# Sequence changes in a minibinder against Hfq

The target was the bacterial RNA-binding protein Hfq.

Target sequence: MPKIVINQQDTFLNLVRKEAVPVTVYLVNGFQLRGIVRGFDQFTVVLENEGRQMLVYKHALSTIAPSRPINLHAAQQQYLQQLQQAQQAGHAQQGAQGPHPASPPAPRREA

Starting binder sequence: SNYFPLFFFPESPEIFERGLEALLRSVRRGEEGMSLEEVRENFLRQIEERGASESYRRRVERVFDRFLN

Predicted starting complex, target first:
């Protein structure tokens, strides 16, 4: 059984995505973006504001601040359960791997 | 209820400082719904968990010190 590896960044991003918690994203250059996390992977975060989606590379991020309190302990257990369910339910074999359950669940939409 | 900013610690802490300063200004203006003490405490916890170098930690702590007076 492949080992599921998660970290605090993925746990946080998954929580704010699932609960649509508004966030402020602080870039390393001092600019800030506000929006809802719609997806993420190992290298990127998709942020939506006013119907516009932005792809932000994690290496350009300084901080993501949630707009309200979050329960990280519950989020960690939910995220682990989500990843384990995806492995058990979605694979007749071990064909899909990596953090795919944490990827955006919907395709990117640009108007 | 747990509440904390998520810090992304780039290899170049000088670049990181501008983003941290922008966050701290927003917190002081009351825009983030958290106190400067909560941000500092959370940051210190995250750098300990990540194993940041002493020089990295000191540089970022100087940013906090400038803001907290």
């Amino acid at each position: 059984m492949p080992k599921i590896v998660i970290n605090q960044q993925d746990t946080f991003l998954n929580l704010v995505r699932k609960e649509a918690v508004p966030v402020t994203v602080y870039l390393v250059n001092g600019f800030q973006l506000r929006g809802i996390v719609r997806g993420f992977d190992q290298f990127t975060v998709v942020l939506e504001n006013e119907g516009r989606q932005m792809l932000v590379y994690k290496h350009a991020l300084s901080t993501i601040a949630p707009s309200r309190p979050i329960n990280l302990h519950a989020a960690q257990q939910q995220y682990l359960q989500q990843l384990q369910q995806a492995q058990q339910a979605g694979h007749a074999q071990q064909g899909a791997q990596g953090p795919h359950p944490a990827s955006p669940p919907a395709p990117r939409r640009e108007a | 209820s747990n509440y904390f900013p998520l810090f992304f610690f780039p290899e170049s802490p000088e670049i990181f400082e501008r983003g941290l300063e922008a966050l701290l200004r927003s917190v002081r203006r009351g825009e983030e719904g958290m106190s400067l003490e909560e941000v500092r405490e959370n940051f210190l916890r995250q750098i300990e968990e990540r194993g940041a170098s002493e020089s990295y930690r000191r540089r970022v702590e100087r940013v906090f010190d400038r803001f907290l007076n």

All structures and outcomes here were computed by a prediction model rather than measured, and real binding may differ.

1. The first mutant combined the binder changes A22R and E32R, and it ranked worse than the starting design, which remained the parent sequence. Both changes introduced a long, positively charged side chain, one in the first helix and the other in a loop. Neither design could be placed reliably on Hfq, so contacts could not explain the result.

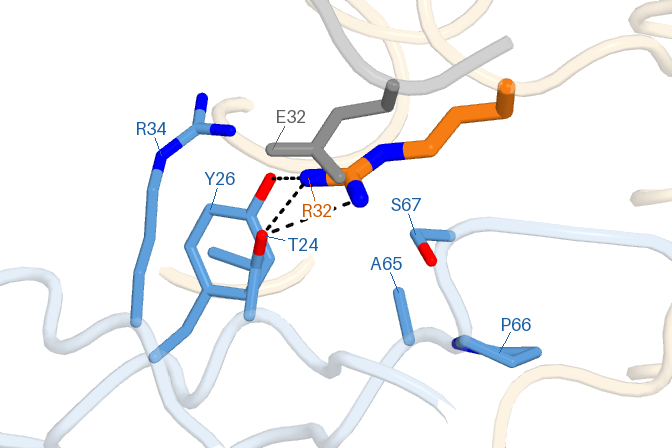
Binder change E32R near target T24, Y26, R34 and A65, with the old side chain in gray, the new one in orange and target residues in blue. Throughout, dashed lines are the polar contacts of just the one model drawn; a bond that most other predictions lack is treated as absent in the text.

2. With I15V, predicted binding was essentially unchanged, and the change was not kept. Valine, one carbon smaller than isoleucine, rested against target V28 from the binder's first helix. The placement of the parent sequence was too uncertain to show whether isoleucine had done the same.

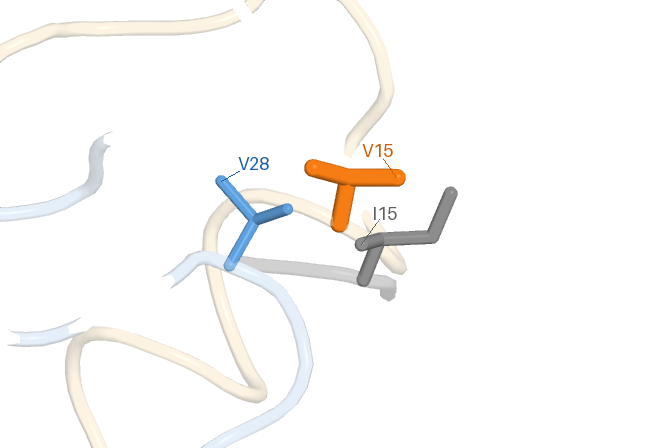
Binder change I15V beside target V28.

3. P5L improved predicted binding, and this mutant became the parent sequence. Where the binder had previously lacked a dependable position, the leucine in its N-terminal loop now lay against target A65. Proline restricts the backbone and has no amide hydrogen, so leucine may have let the loop settle along Hfq while also supplying a nonpolar contact.

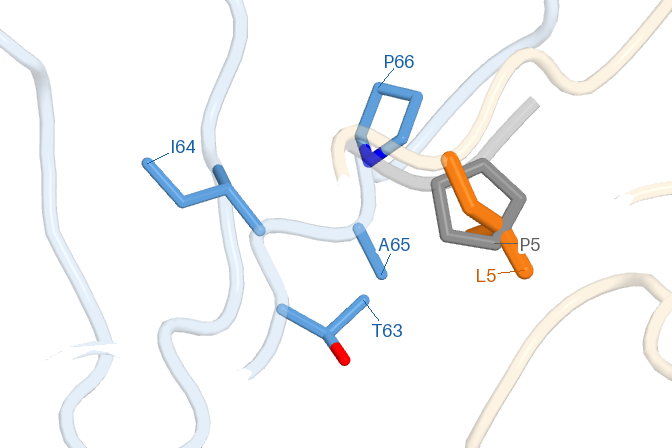
Binder change P5L with target T63, I64, A65 and P66.

4. When L5M and E32K were made together, computed binding went down sharply, and both were discarded. In the parent sequence, binder L5 touched target A65, while binder E32 leaned on target Y26 and formed a hydrogen bond with it. The mutant could not be positioned with any certainty. Lysine cannot accept a hydrogen bond through its charged side chain as glutamate does, which was a plausible cause, but the methionine may also have contributed.

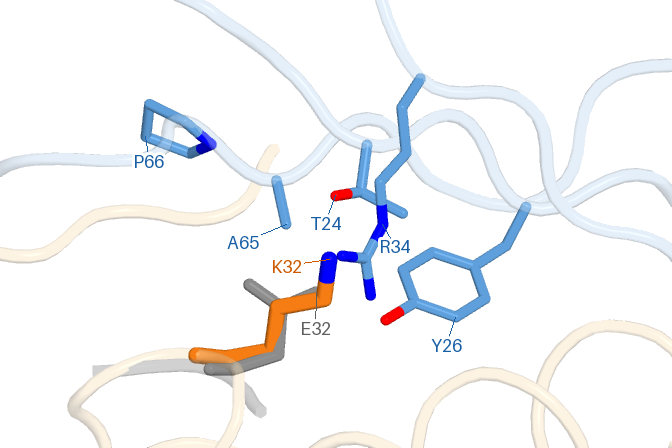
Binder change E32K, overlaid on the pose of the parent sequence, near target T24, Y26 and R34.

5. A52I gave a higher predicted affinity and was carried forward. Neither alanine nor isoleucine at this loop position made a consistent contact with Hfq, although binder F16 gained one with target S62. The larger side chain may have acted indirectly through the binder's own fold, but the contacts did not show how.

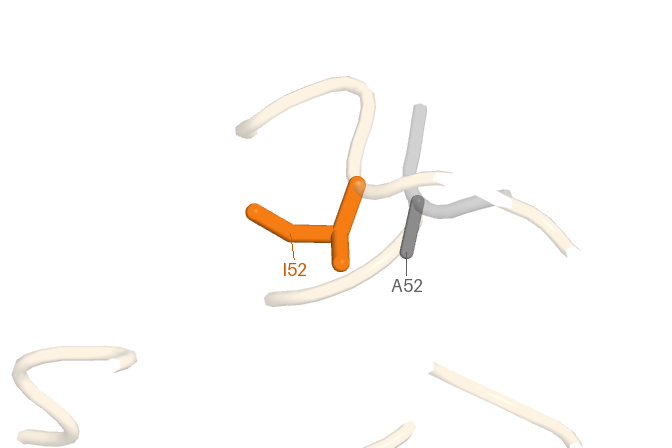
Binder change A52I, with no target residue close enough to be drawn.

6. The mutant carrying F4I and F8I ranked worse and was set aside. Binder F4 had nestled among target Q8, F12, I70 and L72. Binder F8 had contacted target Q9, K58, L61, S62 and I64, with a backbone hydrogen bond to S62. In the mutant the binder shifted: its I4 moved to target T63 and A65, its I8 had no lasting partner, and its Y3 left target R68 and P69 for Q8, F12 and I70. Binder N2 also lost its backbone bond to target I70. Isoleucine branches close to the backbone and may have fitted one or both sites poorly.

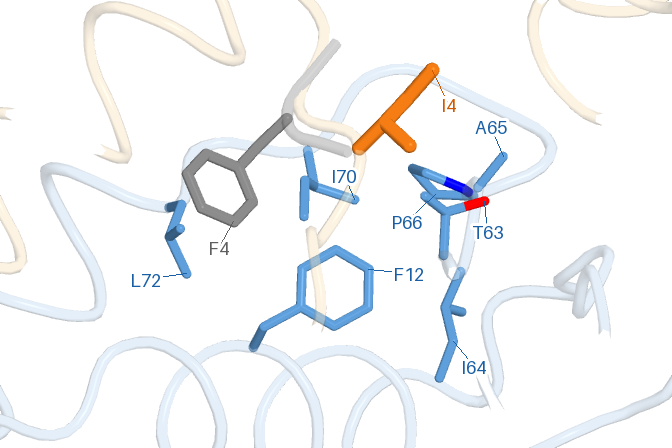
Binder change F4I with target F12, T63, A65, I70 and L72.

7. L23K greatly reduced predicted binding, so leucine was retained. From the first helix, binder L23 had pressed against target Y26 and T63, whereas the lysine mutant had no well-defined placement. A charged group was probably costly to bury where leucine had covered an aromatic ring and the neighboring threonine.

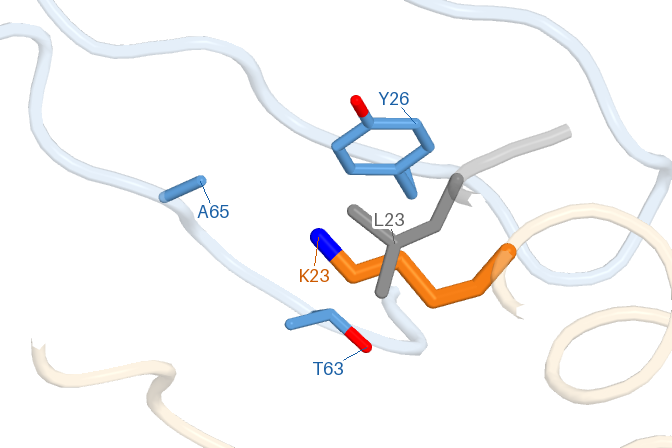
Binder change L23K near target Y26, T63 and A65.

8. Together, N2S and I47V were expected to help binding, and both entered the parent sequence. Binder N2 had made a backbone hydrogen bond with target I70, which the serine only grazed. Position 47, in the binder's second helix, had no regular contact with Hfq as either isoleucine or valine. The contacts did not account for the gain, and this mutant alone could not separate the two changes.

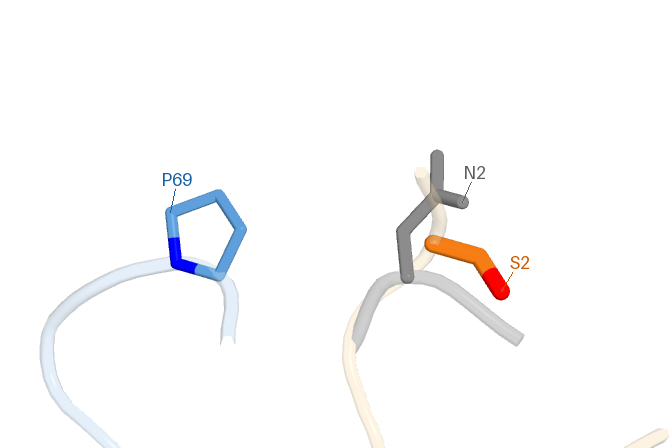
Binder change N2S beside target P69.

9. The reversal S2N left predicted affinity about the same, and serine stayed. The restored asparagine brushed target I70 and N71, much as serine had brushed I70, and binder Y3 lost its contact with target R68. Because this mutant still carried V47, it suggested that I47V had supplied the preceding gain, perhaps through packing within the binder.

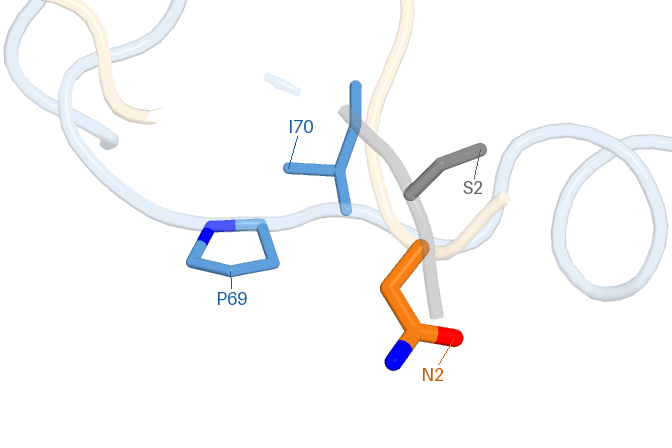
Binder change S2N near target P69 and I70.

10. F4L ranked level with the parent sequence and was not adopted. The phenylalanine had touched target F12 and L72, while leucine met target P69 instead. Next to it, binder Y3 gave up target R68 and P69, reached L72 and formed a backbone hydrogen bond with I70. This rearrangement of the loop may have made up for the missing ring.

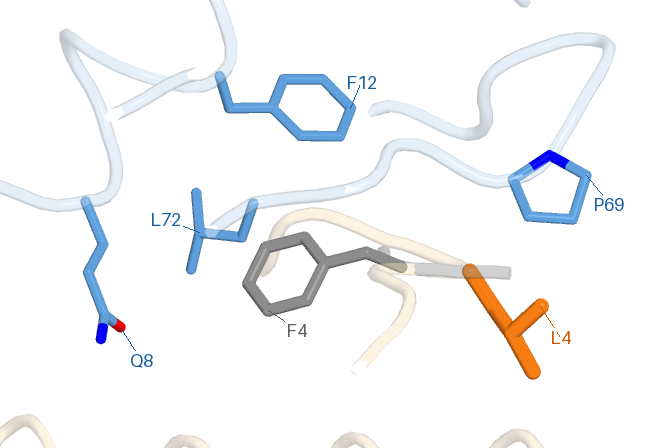
Binder change F4L among target Q8, F12, P69 and L72.

11. Pairing I15V with S26A made no appreciable difference to computed binding, and the parent sequence stood. Valine preserved the contact that binder I15 made with target V28. Binder S26, in the first helix, had formed hydrogen bonds with target Y26 and Q32; alanine lost both but still sat against the tyrosine. Those bonds may have added little, as often happens when water can satisfy the same polar groups.

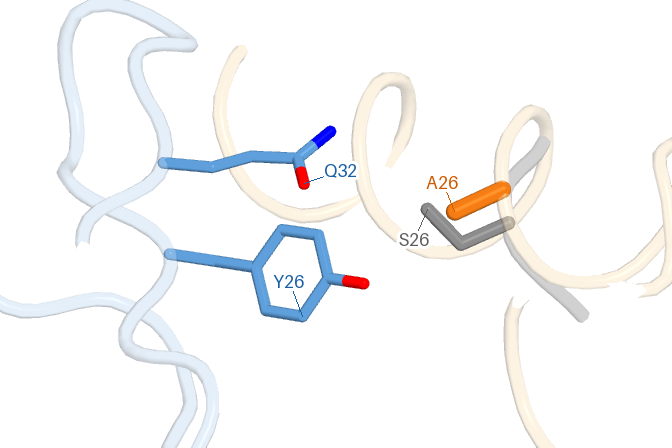
Binder change S26A beside target Y26 and Q32.

12. F8M was expected neither to help nor to hurt, and phenylalanine was kept. Methionine maintained the contacts with target Q9, K58, L61 and S62, including the backbone hydrogen bond. It no longer reached target I64, which binder L6 now touched in place of target L13, and binder L5 lost target T63. A flexible, unbranched nonpolar side chain seemed able to fill much of the ring's space, which isoleucine had not done in mutant 6.

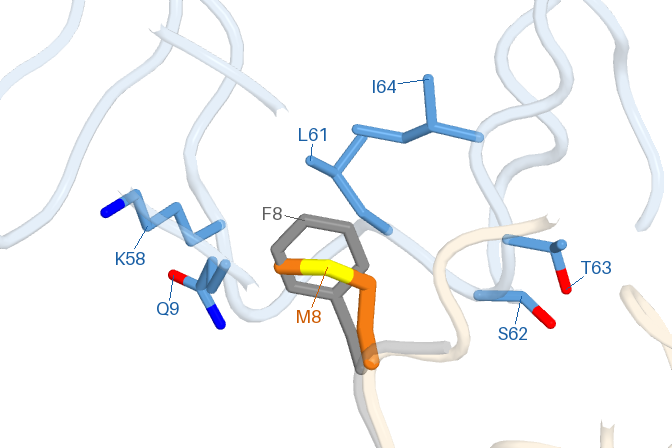
Binder change F8M with target Q9, K58, L61, S62 and I64.

13. After F7A, predicted affinity was far lower, and the change was dropped. Binder F7, in the N-terminal loop, had lain against target T63, whereas alanine made only a glancing contact with target S62. The ring probably covered the target strand and may also have braced the binder's loop. A residue with few partners could evidently still matter a great deal to the prediction.

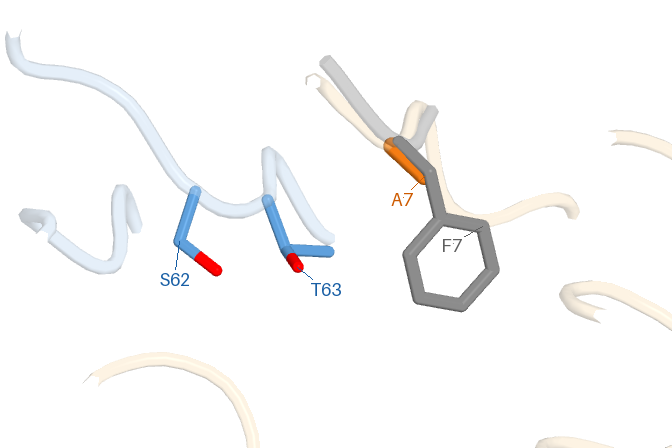
Binder change F7A near target S62 and T63.

14. With I15V and F16N, computed binding went up, and the mutant became the parent sequence. Binder position 15 stayed in contact with target V28. Binder F16 had simply rested on target S62, but asparagine formed a hydrogen bond with it. Binder G19 also gained a backbone hydrogen bond with target V28, while binder L5 lost target T63. Since I15V had been neutral in mutants 2 and 11, F16N was the likelier cause: a smaller, polar side chain may have suited the serine and let the first helix approach more closely.

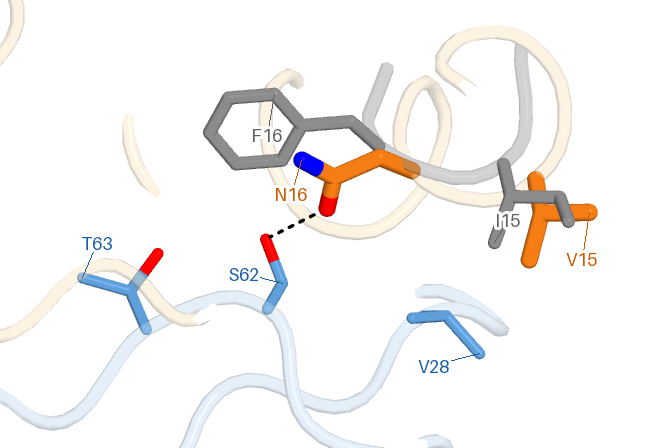
Binder changes F16N and I15V with target V28, S62 and T63.

15. E32L reduced predicted binding and was not carried forward. The binder's glutamate had touched target Y26 and formed a hydrogen bond with it, while leucine turned to target A65. Hydrogen bonds from binder S26 to target Q32 and from binder E49 to target Q8 also disappeared. This suggested a preference for an acidic hydrogen bond acceptor here, consistent with mutants 1 and 4, although each of those carried a second change.

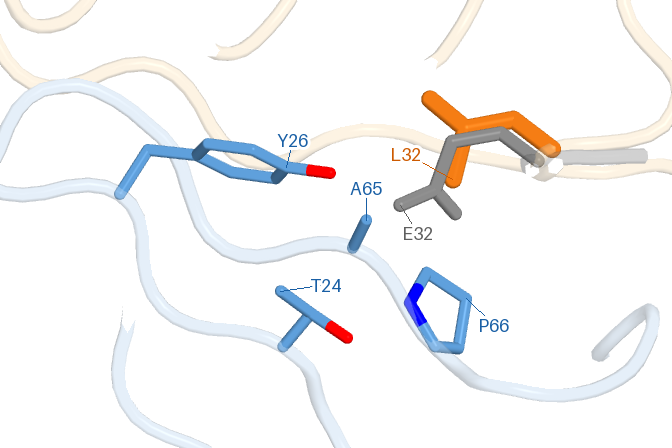
Binder change E32L near target T24, Y26, A65 and P66.

16. The combination of F4S and E49I left predicted binding roughly unchanged, and neither was retained. Binder F4 had contacted target Q8, F12, I70 and L72, of which serine kept only L72. In the second helix, isoleucine replaced the hydrogen bond from binder E49 to target Q8 with a faint contact. Binder L5 regained target T63, and binder S1 lost target N71. Both positions appeared tolerant, though opposing effects of the two changes could not be excluded.

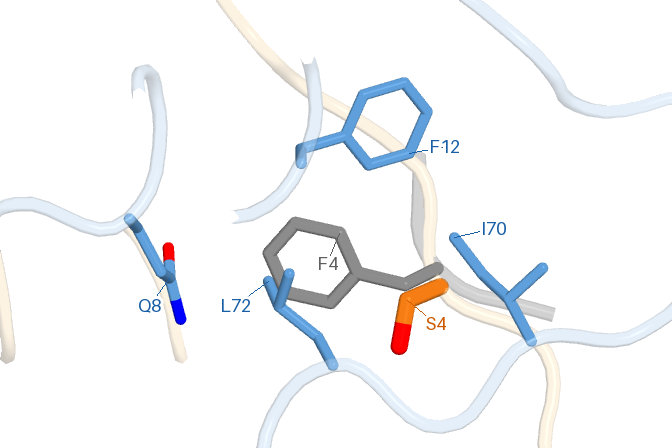
Binder change F4S among target Q8, F12, I70 and L72.

The best design overall was mutant 14, which carried N2S, P5L, I15V, F16N, I47V and A52I. It ranked far better than the starting design, and its interface was predicted with confidence.

Final binder sequence: SSYFLLFFFPESPEVNERGLEALLRSVRRGEEGMSLEEVRENFLRQVEERGISESYRRRVERVFDRFLN

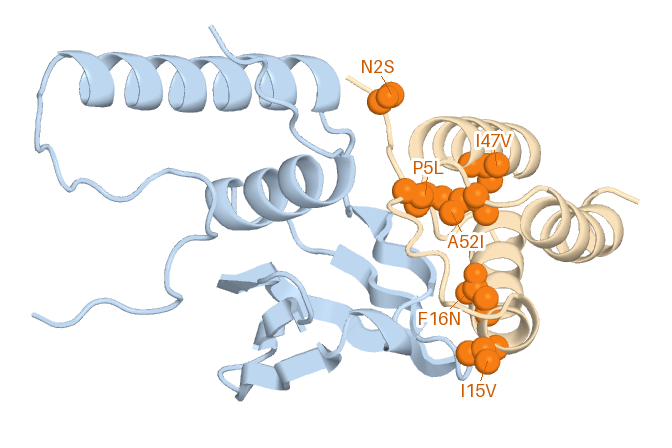
The whole final complex, with Hfq in pale blue, the binder in pale orange and the side chains that differ from the start as orange spheres.

The predictions favored a binder whose N-terminal loop ran along Hfq, with backbone hydrogen bonds from binder F8, L6 and S2 to target S62, I64 and I70, respectively. The middle of this loop suited sizeable nonpolar side chains: leucine at position 5 against target A65, phenylalanine at 7 over target T63, and phenylalanine or methionine at 8. Beyond the loop, the predictions favored binder L23 against target Y26 and T63, a glutamate at binder position 32 to bond with that tyrosine, and probably asparagine at 16 facing target S62. Binder I52, and probably V47, helped from outside the interface.

Binder positions 2, 4, 15, 26 and 49 appeared more forgiving. The changes to avoid, according to the predictions, were proline at 5, shrinking F7 to alanine, placing lysine at 23, replacing E32 with leucine or possibly a basic residue, and putting isoleucine at both 4 and 8.